Biochemist: The target is replication termination protein from Priestia, and I'll use one-letter residue names throughout.

Target sequence: MGEHQGRSFMIKQRAMLKACLITMIETENLYGLEFRDFIREQYRDVGYRPNHSEIYKSLHELMEEGIVQQHKMKNPGKKLQEVVYYKIIDKNKADLYQKQIRVELERCDRLVHKTLATIAK

Starting binder, a 90-residue minibinder: DDDDDADAFAGRTIPELILDLQTFGIVGDDEAFEKEFERFMKKAKKKAKSKKEFFRMLRRFIRAQLGEKLDDPDDIDFFINLLIKAVKAQ

Predicted complex (target, then binder):
């Protein structure tokens, strides 16, 4: 919970998207255009459908923050083809970001849960 | 207090932006797009009778190039404007 921040309890979509991207970069072998489809599939049941520009902006912020960097590498299994992908370059900063986002997400979860209980049907 | 979606990319040169867009995958990772872009820029600078006409020609060229990779008009417009701003900053 941010100090004195009773006005903005909900996490921004971009902050959540950045956390998702960090996790995906750590666990998946995805290229830039593949992030959108992967996220849209995982979040299909809640209707979260970021577009390519939102993902691009989020990746750029992570690069400016020193968490992510672009990397070129030969495609495994394909000769003479280079692949460009994103990589976590500062694991400590990435972990710190994820810890902060977890706290904020847990707060949002409690807010949503309490509100749903009030609206009972 | 929101981070606005203001142009945080304004400080990049055109080659830096092209490389970044190649990394994201919306332009080819060979030199085809960069060569086409340079060829177009030379032609458009010679043919355009005004800055307004030049940027209209440039927008049309970029839209044709990006439409092969992007299926959402809002995405296409975002990346067009990104490239346009980089050209204007030169």
């Amino acid at each position: 919970m941010g100090e004195h921040q009773g006005r903005s309890f909900m996490i921004k979509q971009r902050a959540m998207l950045k956390a998702c991207l960090i996790t995906m970069i750590e666990t998946e072998n995805l290229y830039g255009l593949e992030f959108r489809d992967f996220i849209r599939e995982q979040y299909r049941d809640v209707g979260y459908r970021p577009n390519h520009s939102e993902i691009y902006k989020s990746l750029h912020e992570l690069m400016e923050e020193g968490i992510v960097q672009q990397h070129k590498m030969k495609n495994p299994g394909k000769k003479l083809q280079e692949v460009v992908y994103y990589k976590i370059i500062d694991k400590n900063k990435a972990d710190l970001y994820q810890k902060q986002i977890r706290v904020e997400l847990e707060r949002c979860d409690r807010l949503v849960h309490k509100t749903l209980a009030t609206i009972a049907k | 207090d929101d981070d606005d979606d203001a142009d945080a990319f304004a400080g990049r040169t055109i080659p830096e932006l092209i490389l970044d867009l190649q990394t994201f995958g919306i332009v080819g990772d060979d030199e085809a797009f960069e060569k086409e872009f340079e060829r177009f820029m030379k032609k458009a600078k010679k043919k355009a009778k005004s800055k307004k006409e030049f940027f209209r020609m440039l927008r049309r060229f970029i839209r044709a190039q990006l439409g092969e990779k992007l299926d959402d008009p809002d995405d296409i417009d975002f990346f067009i404007n990104l490239l346009i701003k980089a050209v204007k900053a030169q």

Structural biologist: Everything here, structures and outcomes alike, comes from a structure prediction model, and no experiment has tested it.

Biochemist: The first candidate carries two substitutions, D5E and F24W. In the starting binder, D5 on helix 1 forms salt bridges with target R14 and K57. F24 on helix 2 sits among target G32, L33, H52, I55, Y56, L59 and Y86, and its backbone pairs with that of L33. What happens?

Structural biologist: The pair is predicted to be beneficial, so E5 and W24 enter the reference. E5 keeps the salt bridge with K57 but not the one with R14. W24 still lies against G32, I55, Y56 and L59, and adds a hydrogen bond to Y86. A likely reason is that tryptophan can hydrogen-bond as well as fill a greasy pocket, which phenylalanine's side chain cannot. Because the two changes came together, the gain can't be assigned to either one.

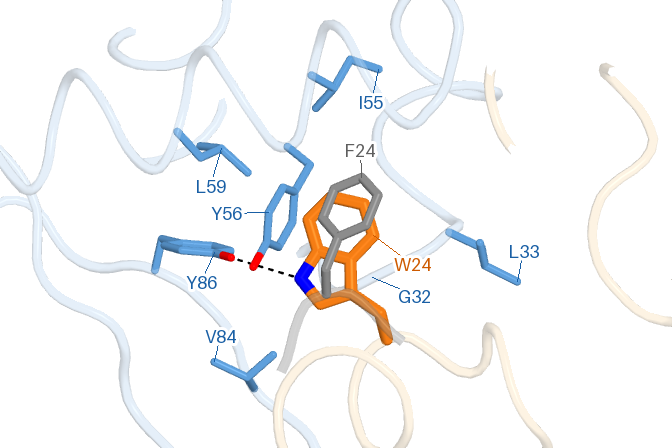
F24W in close-up, with the old side chain in gray, the new one in orange and target residues G32, L33, I55, Y56, L59, V84 and Y86 in blue. These views use one predicted model apiece and draw its polar contacts as dashes; the discussion ignores those that don't recur across predictions.

Biochemist: Next is K69N, near the end of helix 4. In the current reference, K69 has no lasting contact with the target. Does losing its positive charge matter?

Structural biologist: The model calls it neutral, and the reference keeps K69. N69 makes no lasting contact either, which fits a position that contributes little directly.

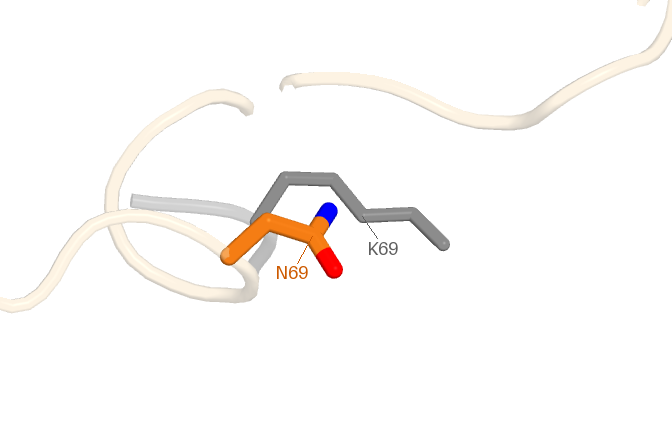
K69N in close-up, with no target residue near enough to be drawn.

Biochemist: Now D74E with F79L, both on helix 5. D74 only grazes target N51 and S53, while F79 rests against S53 and Y56. How does this candidate compare?

Structural biologist: It is predicted to be deleterious, and both substitutions are dropped. E74 gains a hydrogen bond to N51, but L79 loses its hold on S53 and Y56. The missing aromatic contact may outweigh the new hydrogen bond, though the pair alone cannot show that.

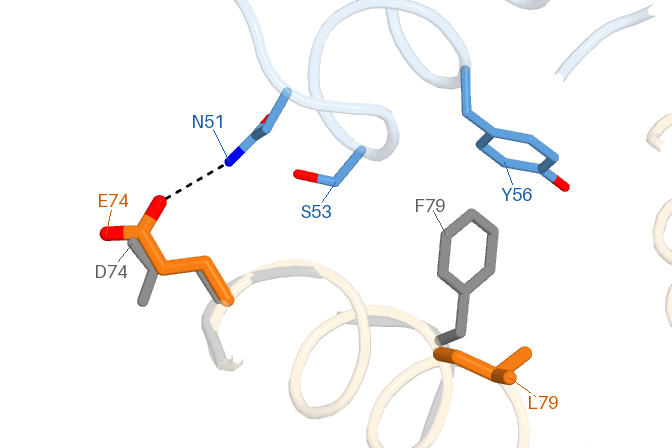
D74E and F79L in close-up, with target residues N51, S53 and Y56.

Biochemist: What about R12T plus L70R? Both are loop positions: R12 hydrogen-bonds to target H60, and L70 lies against H52.

Structural biologist: This candidate is expected to reduce affinity, so R12 and L70 stay. Neither T12 nor R70 holds a steady contact, and F9 also loses K57. Some contacts appear elsewhere: L19 meets E82, L21 meets Y56, and the backbone of T23 pairs with that of L33. One plausible reading is that the short threonine cannot reach what arginine reached, but the two changes are not separated.

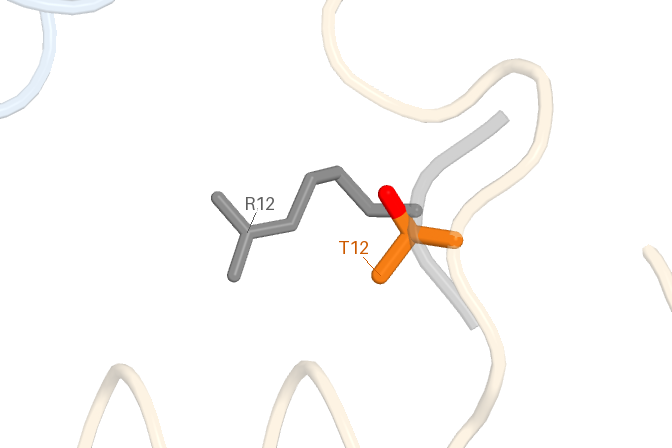
R12T in close-up, with the old binder laid onto the new pose and no target residue near enough to be drawn.

Biochemist: Then L19Q with D30Y. L19 on helix 2 covers part of target K72, and D30, in a loop, comes only marginally close to L80. Does a polar side chain suit position 19?

Structural biologist: Not in this combination, which is predicted to be deleterious; the reference is unchanged. Yet Q19 stays against K72 and hydrogen-bonds to both K72 and E82, while Y30 remains marginal to L80. R12 also meets H60, and W24 meets L33. The contacts therefore don't explain the loss, and the pair doesn't show which substitution causes it.

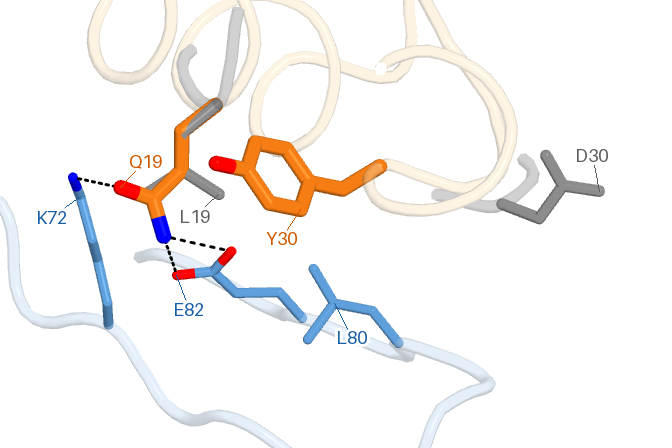
L19Q and D30Y in close-up, with target residues K72, L80 and E82.

Biochemist: Consider G25Y. G25 is in the loop right after W24, with only a glancing approach to target L33. Could a tyrosine add contact there?

Structural biologist: The prediction is strongly deleterious, and G25 remains. Y25 finds no steady partner on the target. Glycine has no side chain, so a large ring may simply be too bulky for this spot.

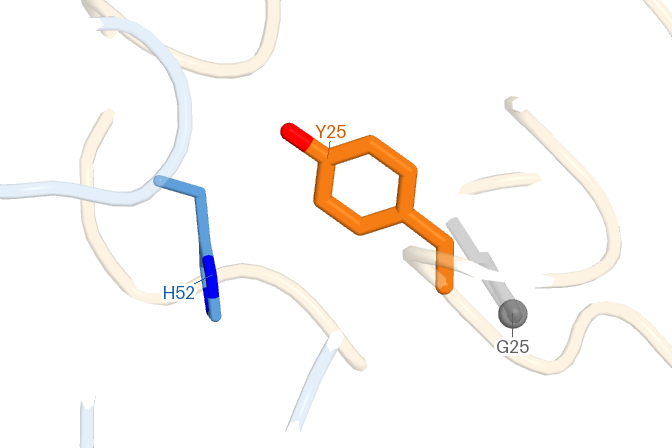
G25Y in close-up, with target residue H52.

Biochemist: Let's take F79L by itself, without the change at D74. F79 again starts against target S53 and Y56.

Structural biologist: Alone, it is expected to reduce affinity by a large margin, so F79 is retained. The model doesn't settle on a reliable placement, so L79's contacts can't be read. The result does show that F79L is harmful without D74E, and it is consistent with a need for an aromatic ring beside Y56.

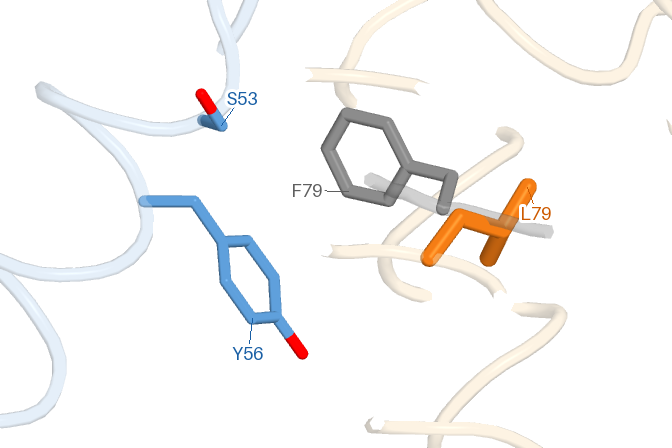
F79L in close-up, with target residues S53 and Y56.

Biochemist: D71W swaps a charged loop residue for a large aromatic one. D71 forms a salt bridge with target R36. What follows?

Structural biologist: The substitution is predicted to be deleterious and isn't carried forward. W71 has no steady contact, though R12 gains a hydrogen bond to Y56, and T23 reaches Y31 and the backbone of V84. Tryptophan has no negative charge to offer R36, which may be part of the cost.

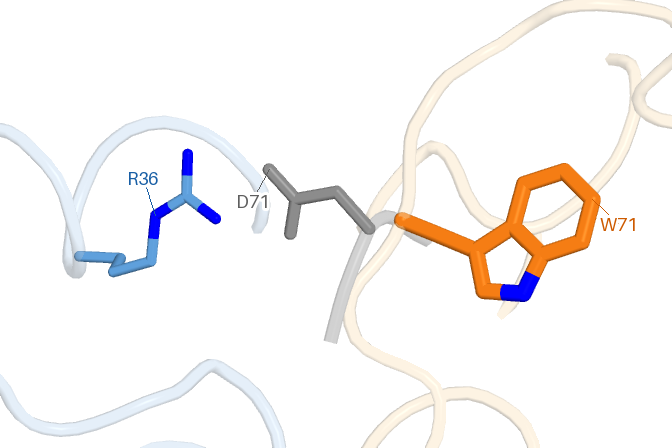
D71W in close-up, with target residue R36.

Biochemist: Q22K is also on helix 2. Q22 is at most marginally close to target L80. Does the added positive charge change anything?

Structural biologist: It is expected to enhance affinity, and K22 joins E5 and W24 in the reference. K22 itself touches nothing steadily. Around it, L19 now meets E82, and T23 pairs with L33 backbone to backbone while its side chain hydrogen-bonds to the backbone of V84. The D71 salt bridge with R36 disappears, so that bridge doesn't seem essential. The contacts don't show how K22 would bring this about.

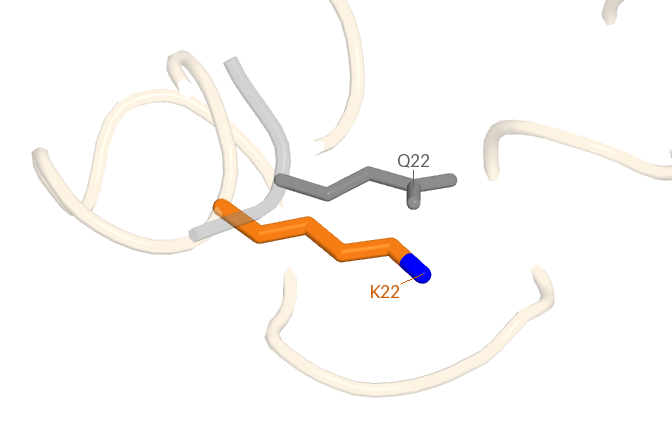
Q22K in close-up, with no target residue near enough to be drawn.

Biochemist: On helix 1, A8F replaces a small residue that just brushes target E64. Is there room for a ring?

Structural biologist: There is contact to be had, but the candidate is predicted to be deleterious, and A8 stays. F8 lies against Y56, K57 and H60, while the binder shifts, F9 gives up Y56 and H60, and R12 loses its hydrogen bond to Q70. The D71 salt bridge with R36 returns without rescuing the result. Perhaps the bulky F8 takes over surface that F9 was already using.

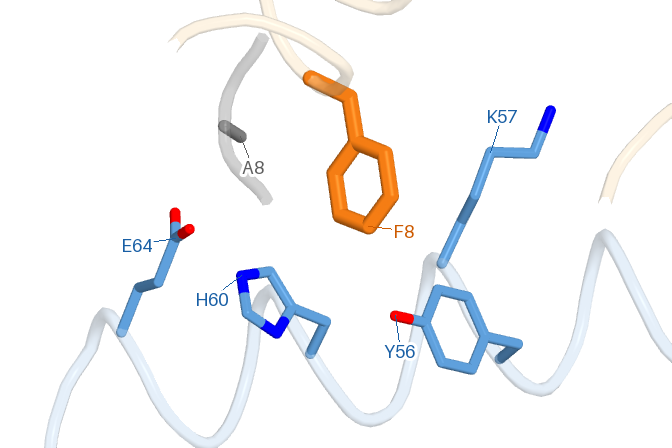
A8F in close-up, with target residues Y56, K57, H60 and E64.

Biochemist: The next candidate combines A8L and T23N. A8 still only brushes E64. T23 on helix 2 touches target Y31, V83 and V84, pairs with L33 through its backbone, and hydrogen-bonds through its side chain to the backbone of V84.

Structural biologist: Together they are predicted to be beneficial, and both L8 and N23 enter the reference. L8 covers parts of H60, E61 and E64. N23 keeps the L33 pairing and the V84 hydrogen bond, adds one to the backbone of E82, and gives up Y31. R12 also hydrogen-bonds to Y56, and W24 meets F35. Asparagine's polar side chain plausibly suits the exposed backbone here, but the gain belongs to the pair.

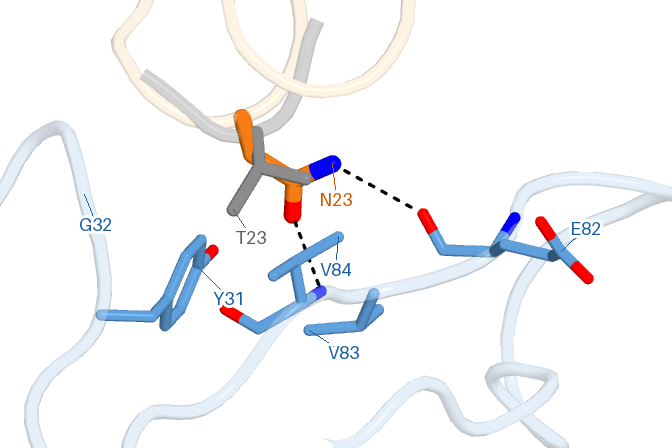
T23N in close-up, with target residues Y31, G32, E82, V83 and V84.

Biochemist: Now L8F with R12E. L8 contacts H60, E61 and E64, and R12 hydrogen-bonds to Y56 and H60. What does this exchange do?

Structural biologist: Its predicted effect is neutral, so L8 and R12 are kept. F8 moves onto Y56, K57 and H60, and F9 again loses Y56 and H60. E12 keeps the hydrogen bond to Y56 but not the one to H60. D4 gains a salt bridge with R14 and a hydrogen bond from its backbone to K57. Gains and losses may roughly cancel.

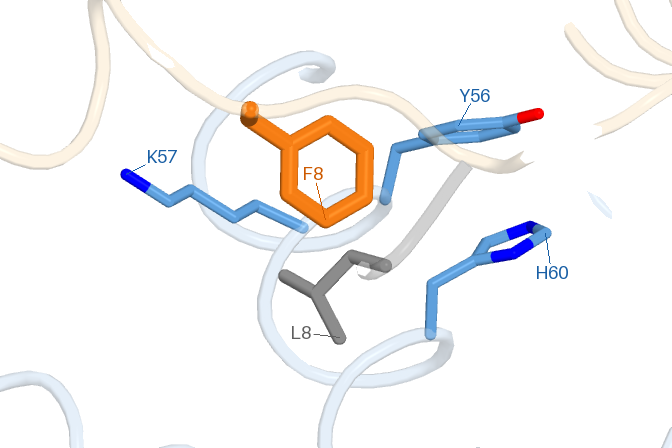
L8F in close-up, with the old binder laid onto the new pose and target residues Y56, K57 and H60.

Biochemist: D77N removes a negative charge from helix 5. D77 has no lasting target contact.

Structural biologist: The model sees no real difference, and D77 stays. N77 has no lasting contact either, so the charge seems to matter little here.

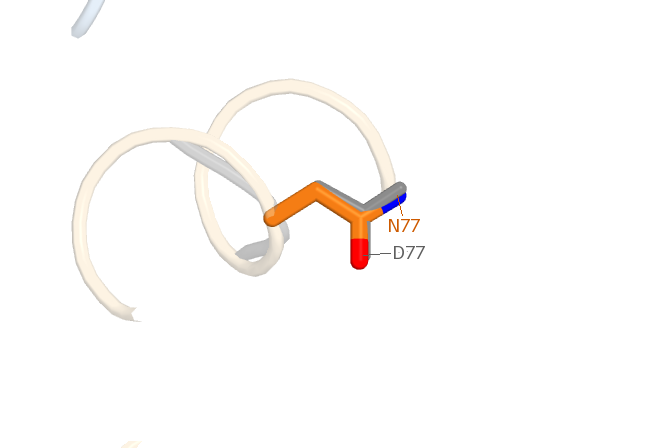
D77N in close-up, with no target residue near enough to be drawn.

Biochemist: Next come E16D on helix 2 and E34L on helix 3. E16 only skims target K72, and E34 touches nothing on the target.

Structural biologist: This pair is predicted to be strongly deleterious, and neither change is kept. D16 forms a salt bridge with K72, and L34 remains without contact. Meanwhile L8 loses E61 and E64, F9 loses Y56, and D7 ends up near the like-charged E64. Which substitution is responsible remains open.

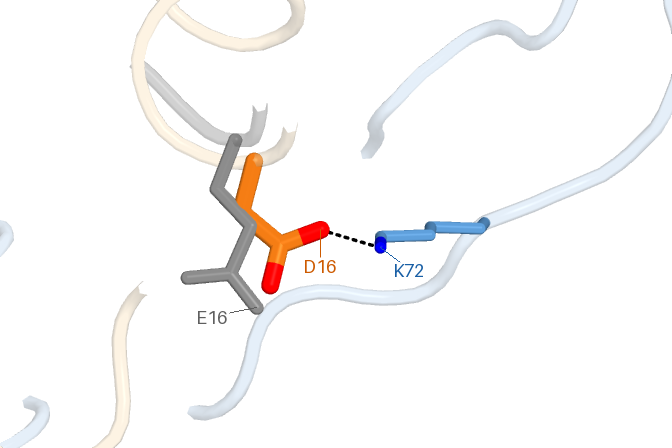
E16D in close-up, with target residue K72.

Biochemist: So test E34L alone, with E16 restored.

Structural biologist: It is still expected to reduce affinity greatly, so E34 remains. E34L is thus harmful without E16D, whose own effect stays unknown. L34 doesn't touch the target, and the one contact lost is N23's hydrogen bond to the backbone of V84. That hardly explains so large a drop.

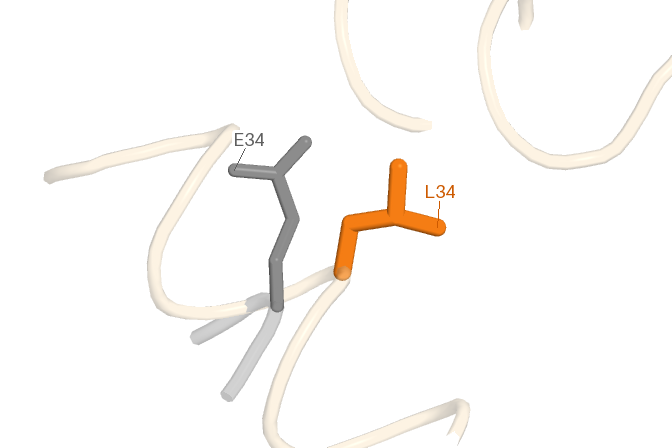
E34L in close-up, with no target residue near enough to be drawn.

Biochemist: And L82H, on helix 5? L82 rests against target Y56.

Structural biologist: That is predicted to be deleterious, and L82 is retained. H82 has only slight contact with Y56, and D75 loses its hydrogen bond to N51. A more polar side chain may be a poorer match for the tyrosine's ring.

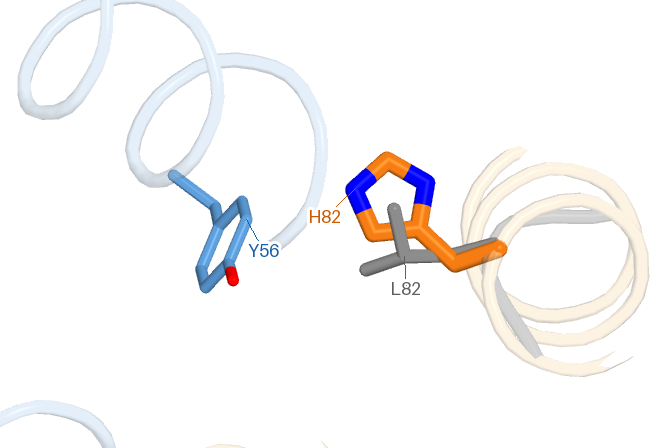
L82H in close-up, with target residue Y56.

Biochemist: Which design is the overall best?

Structural biologist: It is the reference carrying D5E, A8L, Q22K, T23N and F24W, predicted to be far better than the starting binder.

Best design: DDDDEADLFAGRTIPELILDLKNWGIVGDDEAFEKEFERFMKKAKKKAKSKKEFFRMLRRFIRAQLGEKLDDPDDIDFFINLLIKAVKAQ

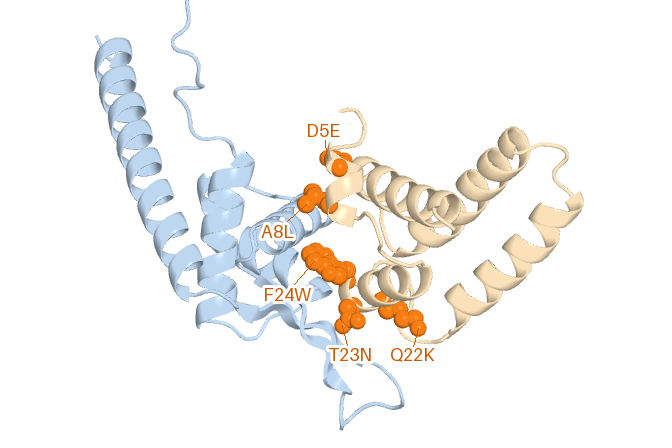
The whole final complex, with the target in pale blue, the binder in pale orange and the side chains that differ from the start as orange spheres.

Biochemist: What, then, does this target want from a binder?

Structural biologist: The predictions favor a greasy, partly aromatic surface around target Y56, edged with polar groups. Position 24 sits at the center: W24 reaches G32, F35, H52, I55, Y56, L59 and Y86, though its gain arrived with D5E. Position 79 calls for phenylalanine, since leucine fails both alone and alongside D74E. Position 82 favors leucine over histidine. F9 and F78 also cover Y56, but neither was varied.

At position 8, a mid-sized greasy residue such as leucine looks suitable, while phenylalanine displaces F9 both times it appears. At position 23, a side chain that can hydrogen-bond to the strand backbone at E82 and V84 is favored, with the caveat that A8L and T23N were tested only together. D20 and D75 supply further hydrogen bonds, to Y56 and Q70 and to N51 and S53 respectively, and remain untested. R12 bonds to Y56 and H60, but its changes always came with others, so its importance is uncertain. The same caution applies to L19.

As for what to avoid, the predictions disfavor bulk at G25, tryptophan at D71 and leucine at E34. The last two lessons reach beyond direct contact: E34 never touches the target, and K22 appears helpful without touching it steadily, so a residue outside the interface can still matter.